Engineer: The target is an HTH hxlR-type domain-containing protein from Bacteroidota.

Target sequence: MGKSNFKSEPGIERQLALQDALDILRGKWKILILRSLYLYGTMRFKDLLEASKNITPKVLSNELQQLELNLLITRTVNNTKPITVSYELTNHAIETLPVIKALIEFGLKHRKKIKDN

Starting binder sequence: MSIAEKIRESLERAHRERKFSKPRYKENFRILTDFMVEAAEEYEETGEEYALEMVEIFHSDLPTFLRFLTKDPERTERLDKRLKELVEELKQ

Predicted complex (target, then binder):
């Protein structure tokens, strides 16, 4: 018996992989949150709120939930008074660094091209 | 020795000497510093402004990264000063 027929066709697999990557990067805040965690290590919810100026707590909570579901961060409930929640990157999140670098580089090249025309 | 090679030597020394609390932080440091060196090499080869901007972006993040993840502010300040000098020289 060959492989399970649950595998998609190669073209479909490529499209789904792209869609997954874009979902991680979509929106105003996910890359900023990831970058804060790269720079500061473990951050509490209030630290991320302050670092992501103008984000609301509801939006930040939703963004963090998405990043956790995608295995890019871990959430820890601390035994503090009052209870606090901390976030830090997973090992899987390291895979985002080359992607973010490439996006910044392309953005800089693109902005120069538009500015020069 | 090119300025990008001097930057590399400074960053490789920091990578060897610094104590990171987690293996992941040391790996992140290596990846980010390789990005900075690659950008400096590209700038020396092409003169393109975006490459210099990438050097500056990565340089600006490194002191914060090292202060919070290695707990050695004195070495971090010395590296930041050295990198600032090299980046200014690169702009010439």
């Amino acid at each position: 018996m060959g492989k399970s027929n649950f595998k998609s066709e190669p073209g479909i697999e490529r499209q789904l992989a792209l869609q997954d990557a874009l979902d991680i990067l979509r929106g105003k805040w996910k890359i900023l949150i990831l970058r804060s965690l790269y720079l500061y290590g473990t951050m509490r919810f209030k630290d991320l709120l302050e670092a992501s100026k103008n984000i609301t707590p509801k939006v930040l909570s939703n963004e963090l939930q998405q990043l956790e579901l995608n295995l890019l961060i871990t959430r820890t409930v601390n035994n503090t008074k009052p209870i606090t929640v901390s976030y830090e990157l997973t090992n899987h999140a390291i895979e985002t660094l080359p992607v973010i670098k490439a996006l910044i580089e392309f953005g800089l090249k693109h902005r120069k091209k538009i500015k020069d025309n | 020795m090119s300025i990008a090679e001097k930057i590399r030597e400074s960053l490789e020394r920091a990578h060897r000497e610094r104590k990171f609390s987690k293996p992941r932080y040391k790996e992140n440091f290596r990846i980010l510093t390789d990005f900075m060196v690659e950008a400096a090499e590209e700038y020396e080869e092409t003169g393109e402004e975006y490459a210099l901007e990438m050097v500056e972006i990565f340089h600006s993040d490194l002191p914060t990264f090292l202060r919070f993840l290695t707990k050695d502010p004195e070495r971090t300040e010395r590296l930041d000063k050295r990198l600032k000098e090299l980046v200014e020289e690169l702009k010439q």

Analyst: All structures and binding effects discussed here are computed predictions, not measurements.

Engineer: The first mutant is K22->E, in a loop of the binder. What does reversing that charge do?

Analyst: It is predicted to be neutral. The binder's K22 forms a salt bridge with the target's E88, and the swap puts a negative charge beside that glutamate instead. The tolerance suggests that this pair contributes little, perhaps because a loop can adjust. The starting design remains the parent, the best design so far, on which the next mutant is built.

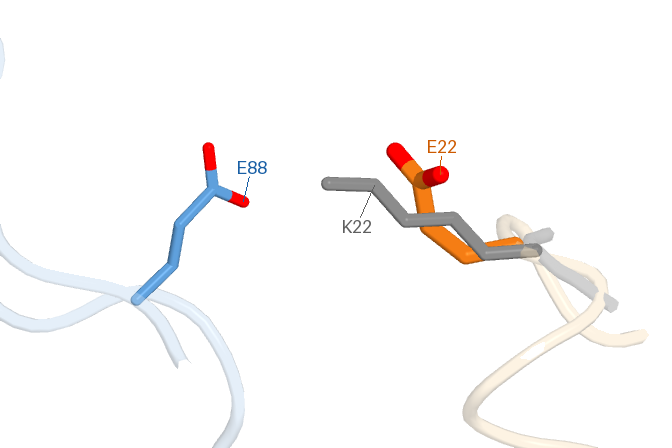
K22->E beside target E88, with the old side chain in gray, the new one in orange and the target residue in blue. In every panel, a dashed line is a polar contact in that particular model; the discussion ignores those that don't recur across predictions.

Engineer: What about Y50->D, in the binder's helix 3?

Analyst: That mutant is predicted to bind far worse. Y50 lies against E105, L108 and K109 on a target helix, and with aspartate there the binder cannot be placed reliably. A short acidic side chain probably covers L108 poorly and may repel E105. The parent keeps Y50.

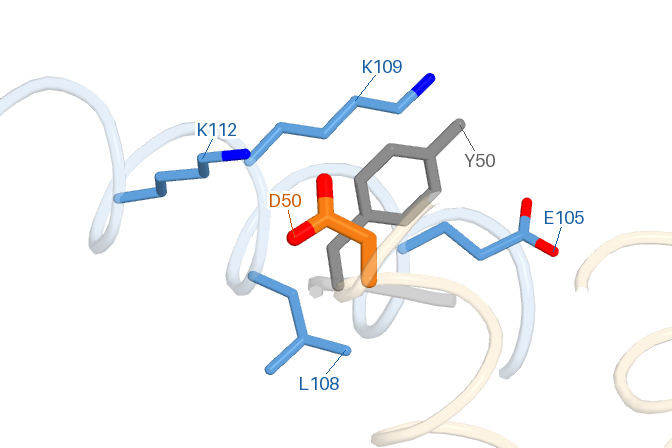
Y50->D with target residues E105, L108, K109 and K112.

Engineer: How does R24->K/F68->H fare, with one swap in helix 2 and one in helix 3?

Analyst: Predicted affinity is higher, and this becomes the parent. Like arginine, the binder's K24 makes a salt bridge to target E88 and a hydrogen bond to the backbone of L89, both strand residues. It also rests against E88, while giving up arginine's hydrogen bond to N91 and its packing with L89 and I94. At binder position 68, either ring touches target Y40. The contacts offer no clear reason for the gain, and neither swap can be credited alone.

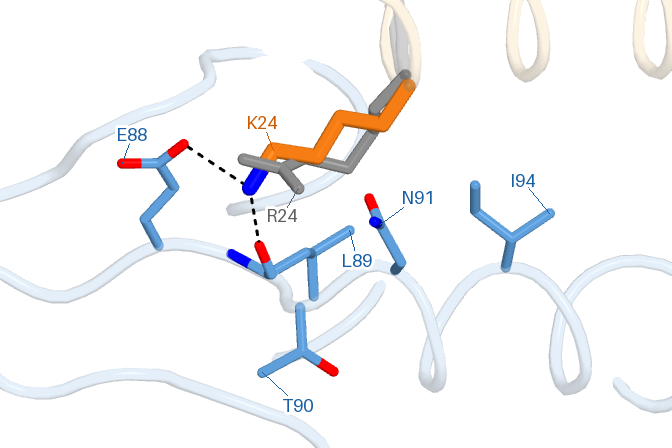
R24->K with target residues E88, L89, N91 and I94.

Engineer: Next is M54->A/D61->P, both in helix 3.

Analyst: The calculation strongly disfavors it and yields no dependable bound structure. In the parent, M54 sits against the target helix around I104 and L108, while D61 pairs with target R35 and touches L39. Alanine removes most of a hydrophobic side chain, and proline removes the charge and tends to break helices. Either could be responsible, and neither is kept.

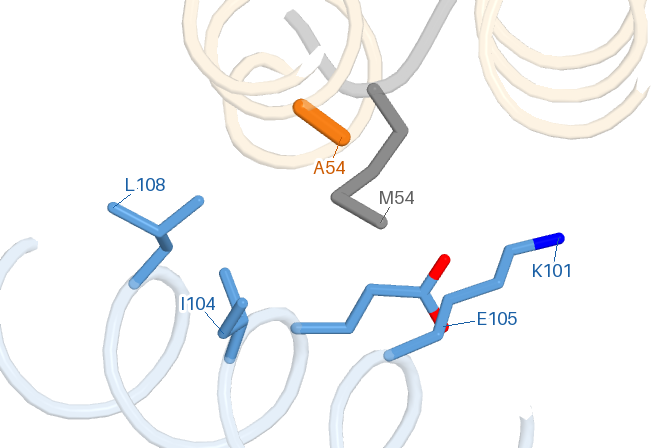
M54->A with target residues K101, I104, E105 and L108.

Engineer: What happens with N28->I in helix 2?

Analyst: It is predicted to be beneficial. The binder's asparagine already touches target Y38 and L97, and isoleucine holds both while also reaching I94. These residues form a largely hydrophobic patch, which likely suits a branched hydrocarbon better than a polar amide. I28 joins the parent.

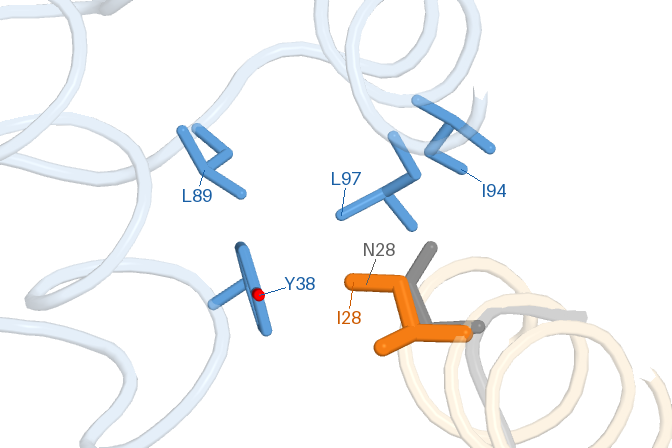
N28->I among target residues Y38, L89, I94 and L97.

Engineer: And L32->P/H68->Y, in helices 2 and 3?

Analyst: Predicted affinity is much lower, so the parent stands. Its L32 contacts target Y38 and its H68 contacts target Y40, but the mutant has no trustworthy placement to compare with. Proline inside helix 2 is the likelier culprit, since it lacks the backbone hydrogen that a helix needs for bonding. The tyrosine's own effect cannot be separated out.

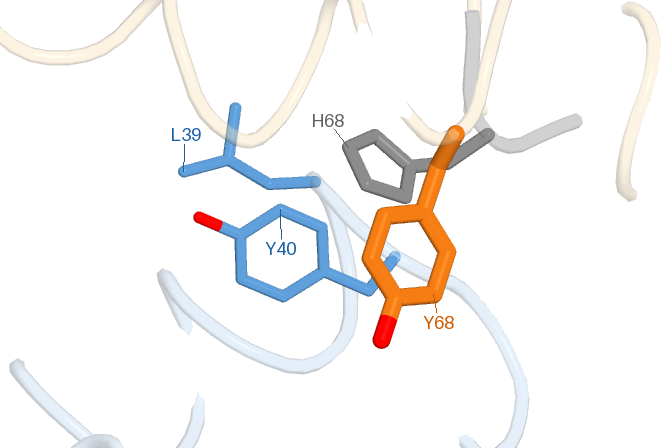
H68->Y beside target residues L39 and Y40.

Engineer: Back in helix 3, what does M54->Y do by itself?

Analyst: It is predicted to be highly deleterious. Methionine fits among target K101, I104, E105 and L108, and tyrosine retains all but E105. Neighboring binder residues lose contacts too: Y50 with E105, and F58 with K101. I infer that the rigid, bulky ring fits poorly where a flexible chain can follow the surface. M54 stays.

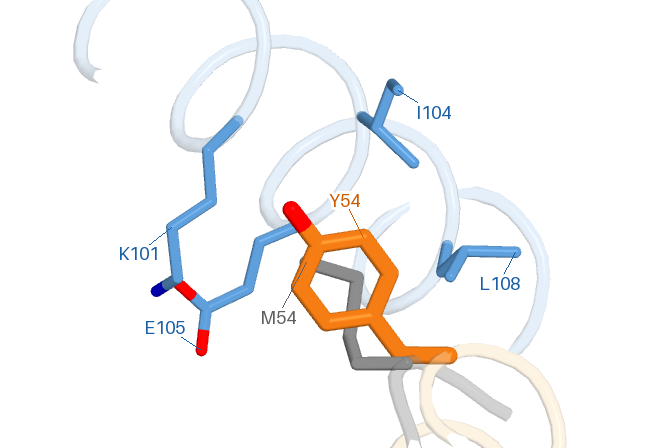
M54->Y with target residues K101, I104, E105 and L108.

Engineer: Further along that helix, how does F65->V/L69->N come out?

Analyst: The pair is favored by the calculation, and both swaps carry forward. Binder position 65 moves its contact from target Y38 to L39. At position 69, a leucine resting on target G41 gives way to an asparagine that hydrogen bonds to the backbone of L39. A smaller hydrophobic group and a polar partner may suit this spot, where a target helix ends, though their separate contributions are unknown.

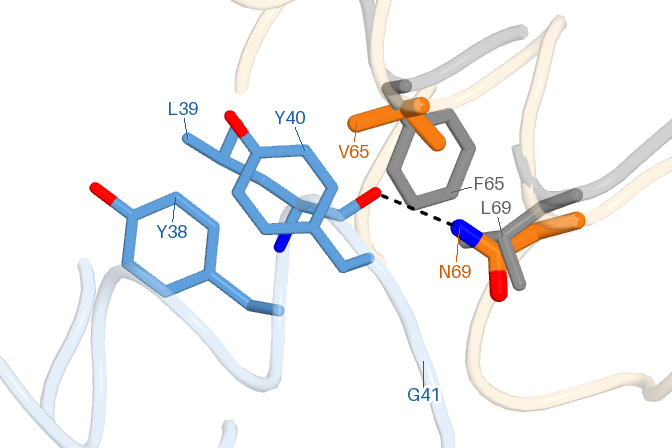
F65->V/L69->N with target residues Y38, L39, Y40 and G41.

Engineer: What is the result for K22->I/D61->L, in the loop and helix 3?

Analyst: This mutant is predicted to bind much worse and is set aside. The binder loses the salt bridges from K22 to target E88 and from D61 to target R35. I22 only grazes target T42, while L61 still meets L39. Nearby, binder K24 gains contact with target L89, and binder Y25 trades its hydrogen bond to E88 for one to the backbone of L37, which it now also touches. Since position 22 tolerates a charge reversal, I suspect the loss of D61, although I22 may add to the cost.

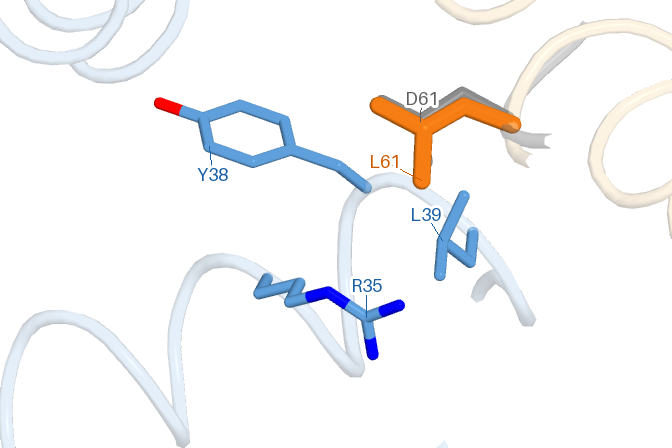
D61->L with target residues R35, Y38 and L39.

Engineer: Suppose helix 3 takes two aromatics, D61->Y/T64->W.

Analyst: Predicted affinity is lower, and the parent is unchanged. The binder's Y61 lies against target R35 and L39 but cannot form the salt bridge. W64 keeps threonine's contacts with target L39 and Y40 and adds a hydrogen bond to Y40, while binder N69 loses its bond to the L39 backbone. The added contacts apparently fail to make up for the missing charge pair, though the tryptophan could carry its own penalty.

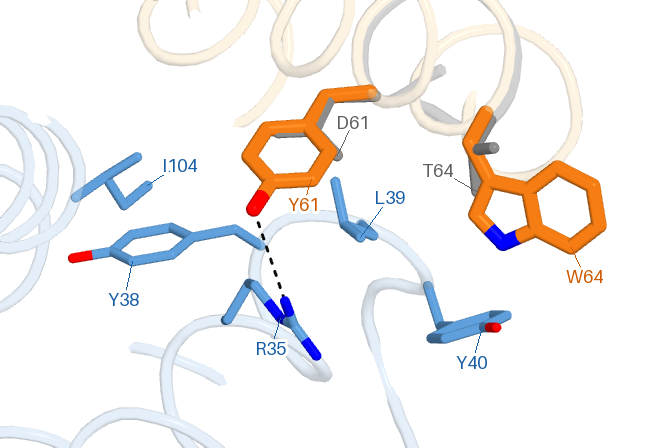
D61->Y/T64->W with target residues R35, Y38, L39 and Y40.

Engineer: How about F35->Y in helix 2?

Analyst: The calculation has no real preference, so F35 stays. The binder's phenylalanine covers target L97, P98 and K101. Tyrosine keeps L97 and K101 but loses P98, and binder F58 loses touch with K101. Those particular contacts seem dispensable.

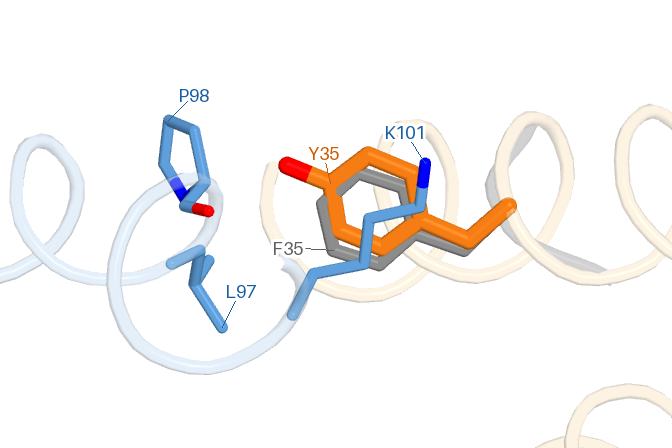
F35->Y with target residues L97, P98 and K101.

Engineer: What does D61->L do alone?

Analyst: It is predicted to bind worse, and D61 is retained. Leucine preserves the contact with target L39 but gives up the salt bridge to R35, which is the most direct evidence that the charge matters. The drop is smaller than for K22->I/D61->L, suggesting that I22 contributes to the loss in that combination.

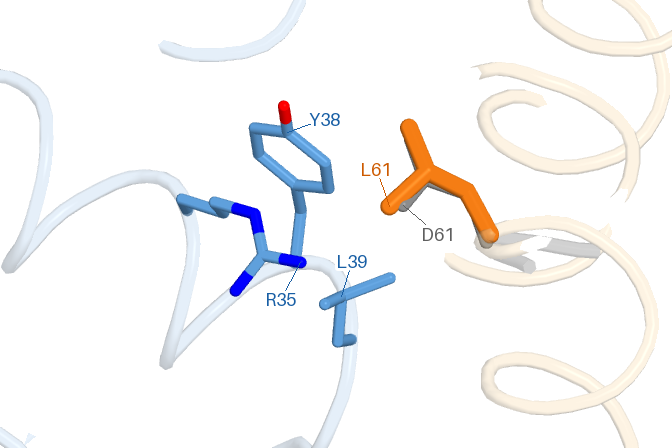
D61->L beside target residues R35, Y38 and L39.

Engineer: And when it is paired with a helix 2 swap, as F35->V/D61->L?

Analyst: That is strongly disfavored by the calculation, and neither swap is kept. The bridge to target R35 is again missing. Valine at binder position 35 reaches only K101, leaving target L97 and P98, and the binder's E38 loses its salt bridge to K101. Binder F58 does pick up target I104. As the result falls below D61->L alone, valine probably adds a cost by being too short to span this surface.

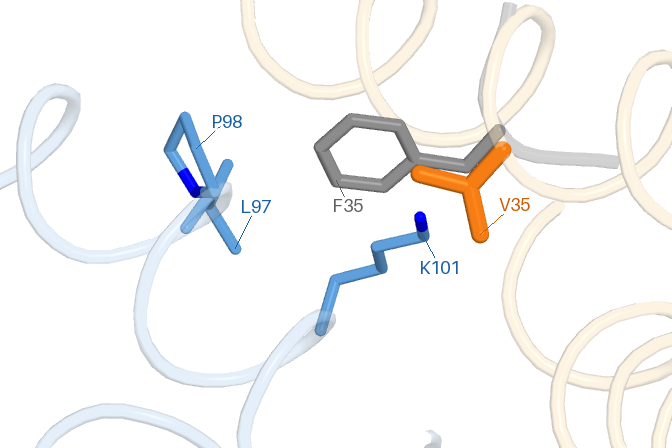
F35->V with target residues L97, P98 and K101.

Engineer: What comes of F35->M/E53->K, in helices 2 and 3?

Analyst: Predicted affinity is about the same, so the parent holds. Methionine reaches target L97, P98 and K101 just as phenylalanine does, although binder F58 slips off K101. Binder position 53 touches target L108 with either charge. This suggests that reach matters more than aromaticity at 35, and that 53 makes its contact through the carbon part of the side chain.

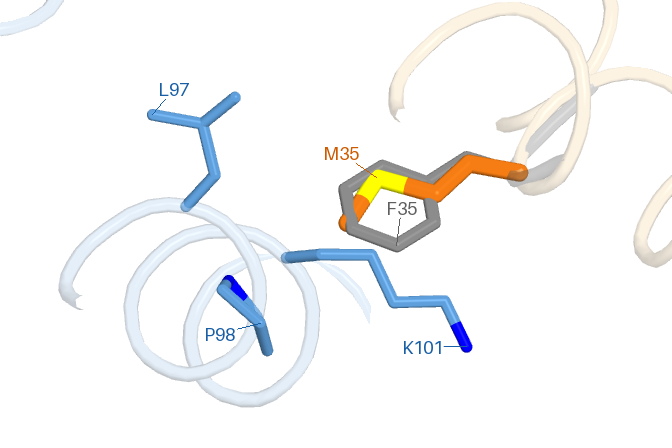
F35->M with target residues L97, P98 and K101.

Engineer: How is K24->L, in helix 2, received?

Analyst: It is predicted to be neutral, and K24 remains. The lysine's salt bridge to target E88 and hydrogen bond to the L89 backbone are replaced by leucine packing against L89, N91 and I94. Binder K22 stops resting on E88 and bonds to target T42. Binder Y25 shifts its hydrogen bond from E88 to the L37 backbone and touches target Y38. The new contacts appear to balance the lost ones.

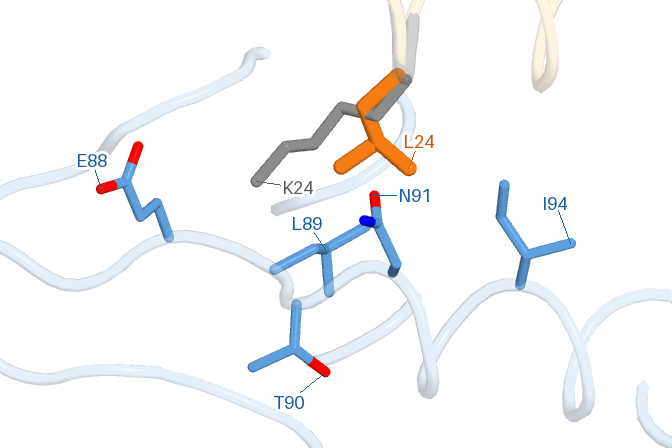
K24->L among target residues E88, L89, N91 and I94.

Engineer: What about T64->I/K71->G, in helix 3 and the loop after it?

Analyst: The mutant is predicted to bind about as well as the parent, which stays in place. Isoleucine touches target L39 and Y40 as threonine does, and binder position 71 has no persistent contact with either side chain. Binder N69 loses its hydrogen bond to the L39 backbone, so that bond may not be essential, and it is a weak explanation for the gain from F65->V/L69->N.

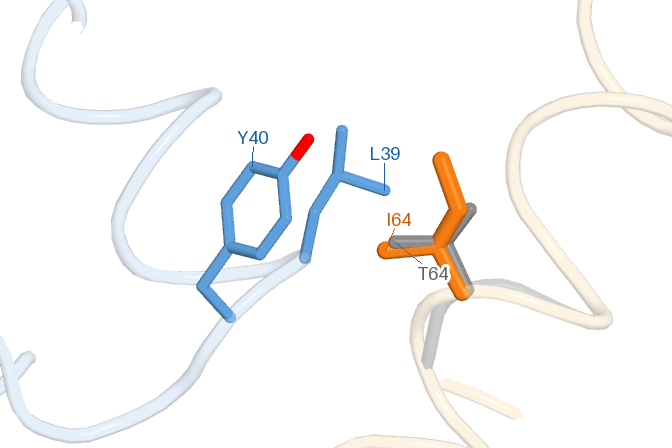
T64->I beside target residues L39 and Y40.

Engineer: How does I28->Y/L32->M, both in helix 2, compare?

Analyst: It is predicted to be deleterious and is not adopted. Tyrosine keeps the contacts with target Y38, I94 and L97, adds L89 and hydrogen bonds to the backbone of T90. However, the binder's M32 fails to hold leucine's contacts with Y38 and L97, and binder Y25 loses its bond to target E88. The larger ring may crowd its neighbors, or methionine may simply fit less well.

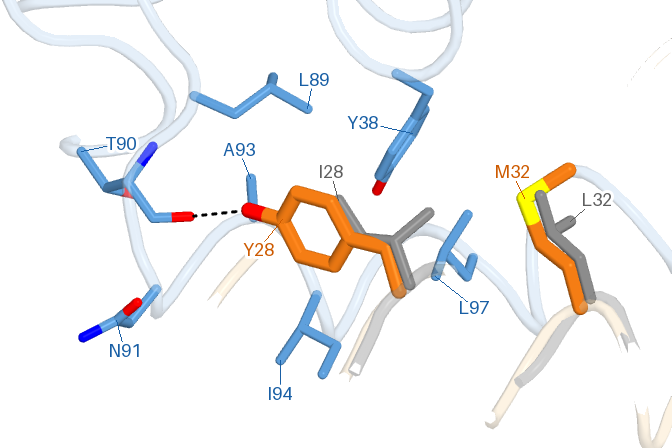
I28->Y/L32->M with target residues Y38, L89, T90, I94 and L97.

Engineer: And T33->I/S60->N, in helices 2 and 3?

Analyst: The calculation neither favors nor disfavors it. Neither binder position makes lasting contact with the target before or after the swaps, which probably explains the indifference. The parent is retained.

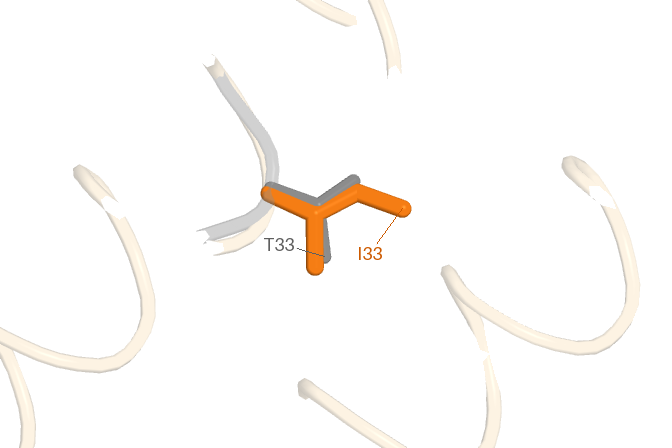
T33->I on the binder, with no target residue near enough to be drawn.

Engineer: Which design is best overall?

Analyst: It is the one carrying R24->K/N28->I/F65->V/F68->H/L69->N. It is predicted to bind far better than the start, and its interface is modelled with confidence.

Final binder sequence: MSIAEKIRESLERAHRERKFSKPKYKEIFRILTDFMVEAAEEYEETGEEYALEMVEIFHSDLPTVLRHNTKDPERTERLDKRLKELVEELKQ

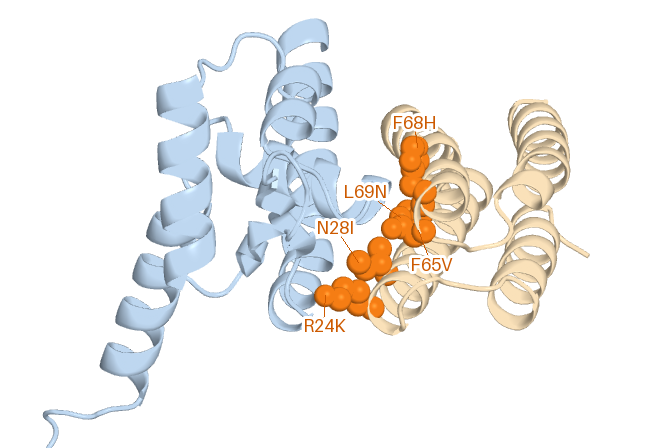
The whole final complex, with the target in pale blue, the binder in pale orange and side chains that differ from the start as orange spheres.

Engineer: So what does this target want from a binder?

Analyst: The predictions favor well-fitted hydrophobic side chains along two binder helices, supported by a particular charge pair. On helix 2, I28 and L32 cover the target patch formed by Y38, I94 and L97. Binder position 35 appears to need enough length to reach target L97 as well as K101, which phenylalanine, tyrosine and methionine all have.

On helix 3, the calculation prefers tyrosine at 50 and flexible methionine at 54, facing the target helix from K101 to K109, and aspartate at 61 opposite target R35. Around target L39 and Y40, it favors the binder's small V65 together with polar N69, and it favors H68 in combination with K24 near the target strand. There is more latitude at binder positions 22, 24, 53 and 64, each of which accepts a change of charge or polarity in at least one mutant.

The predictions argue against aspartate at binder position 50, a bulky ring at 54 and removing the charge at 61. On the less direct evidence of paired swaps, they also discourage proline within either helix, short side chains at 35 and 54, and tyrosine at 28 combined with methionine at 32.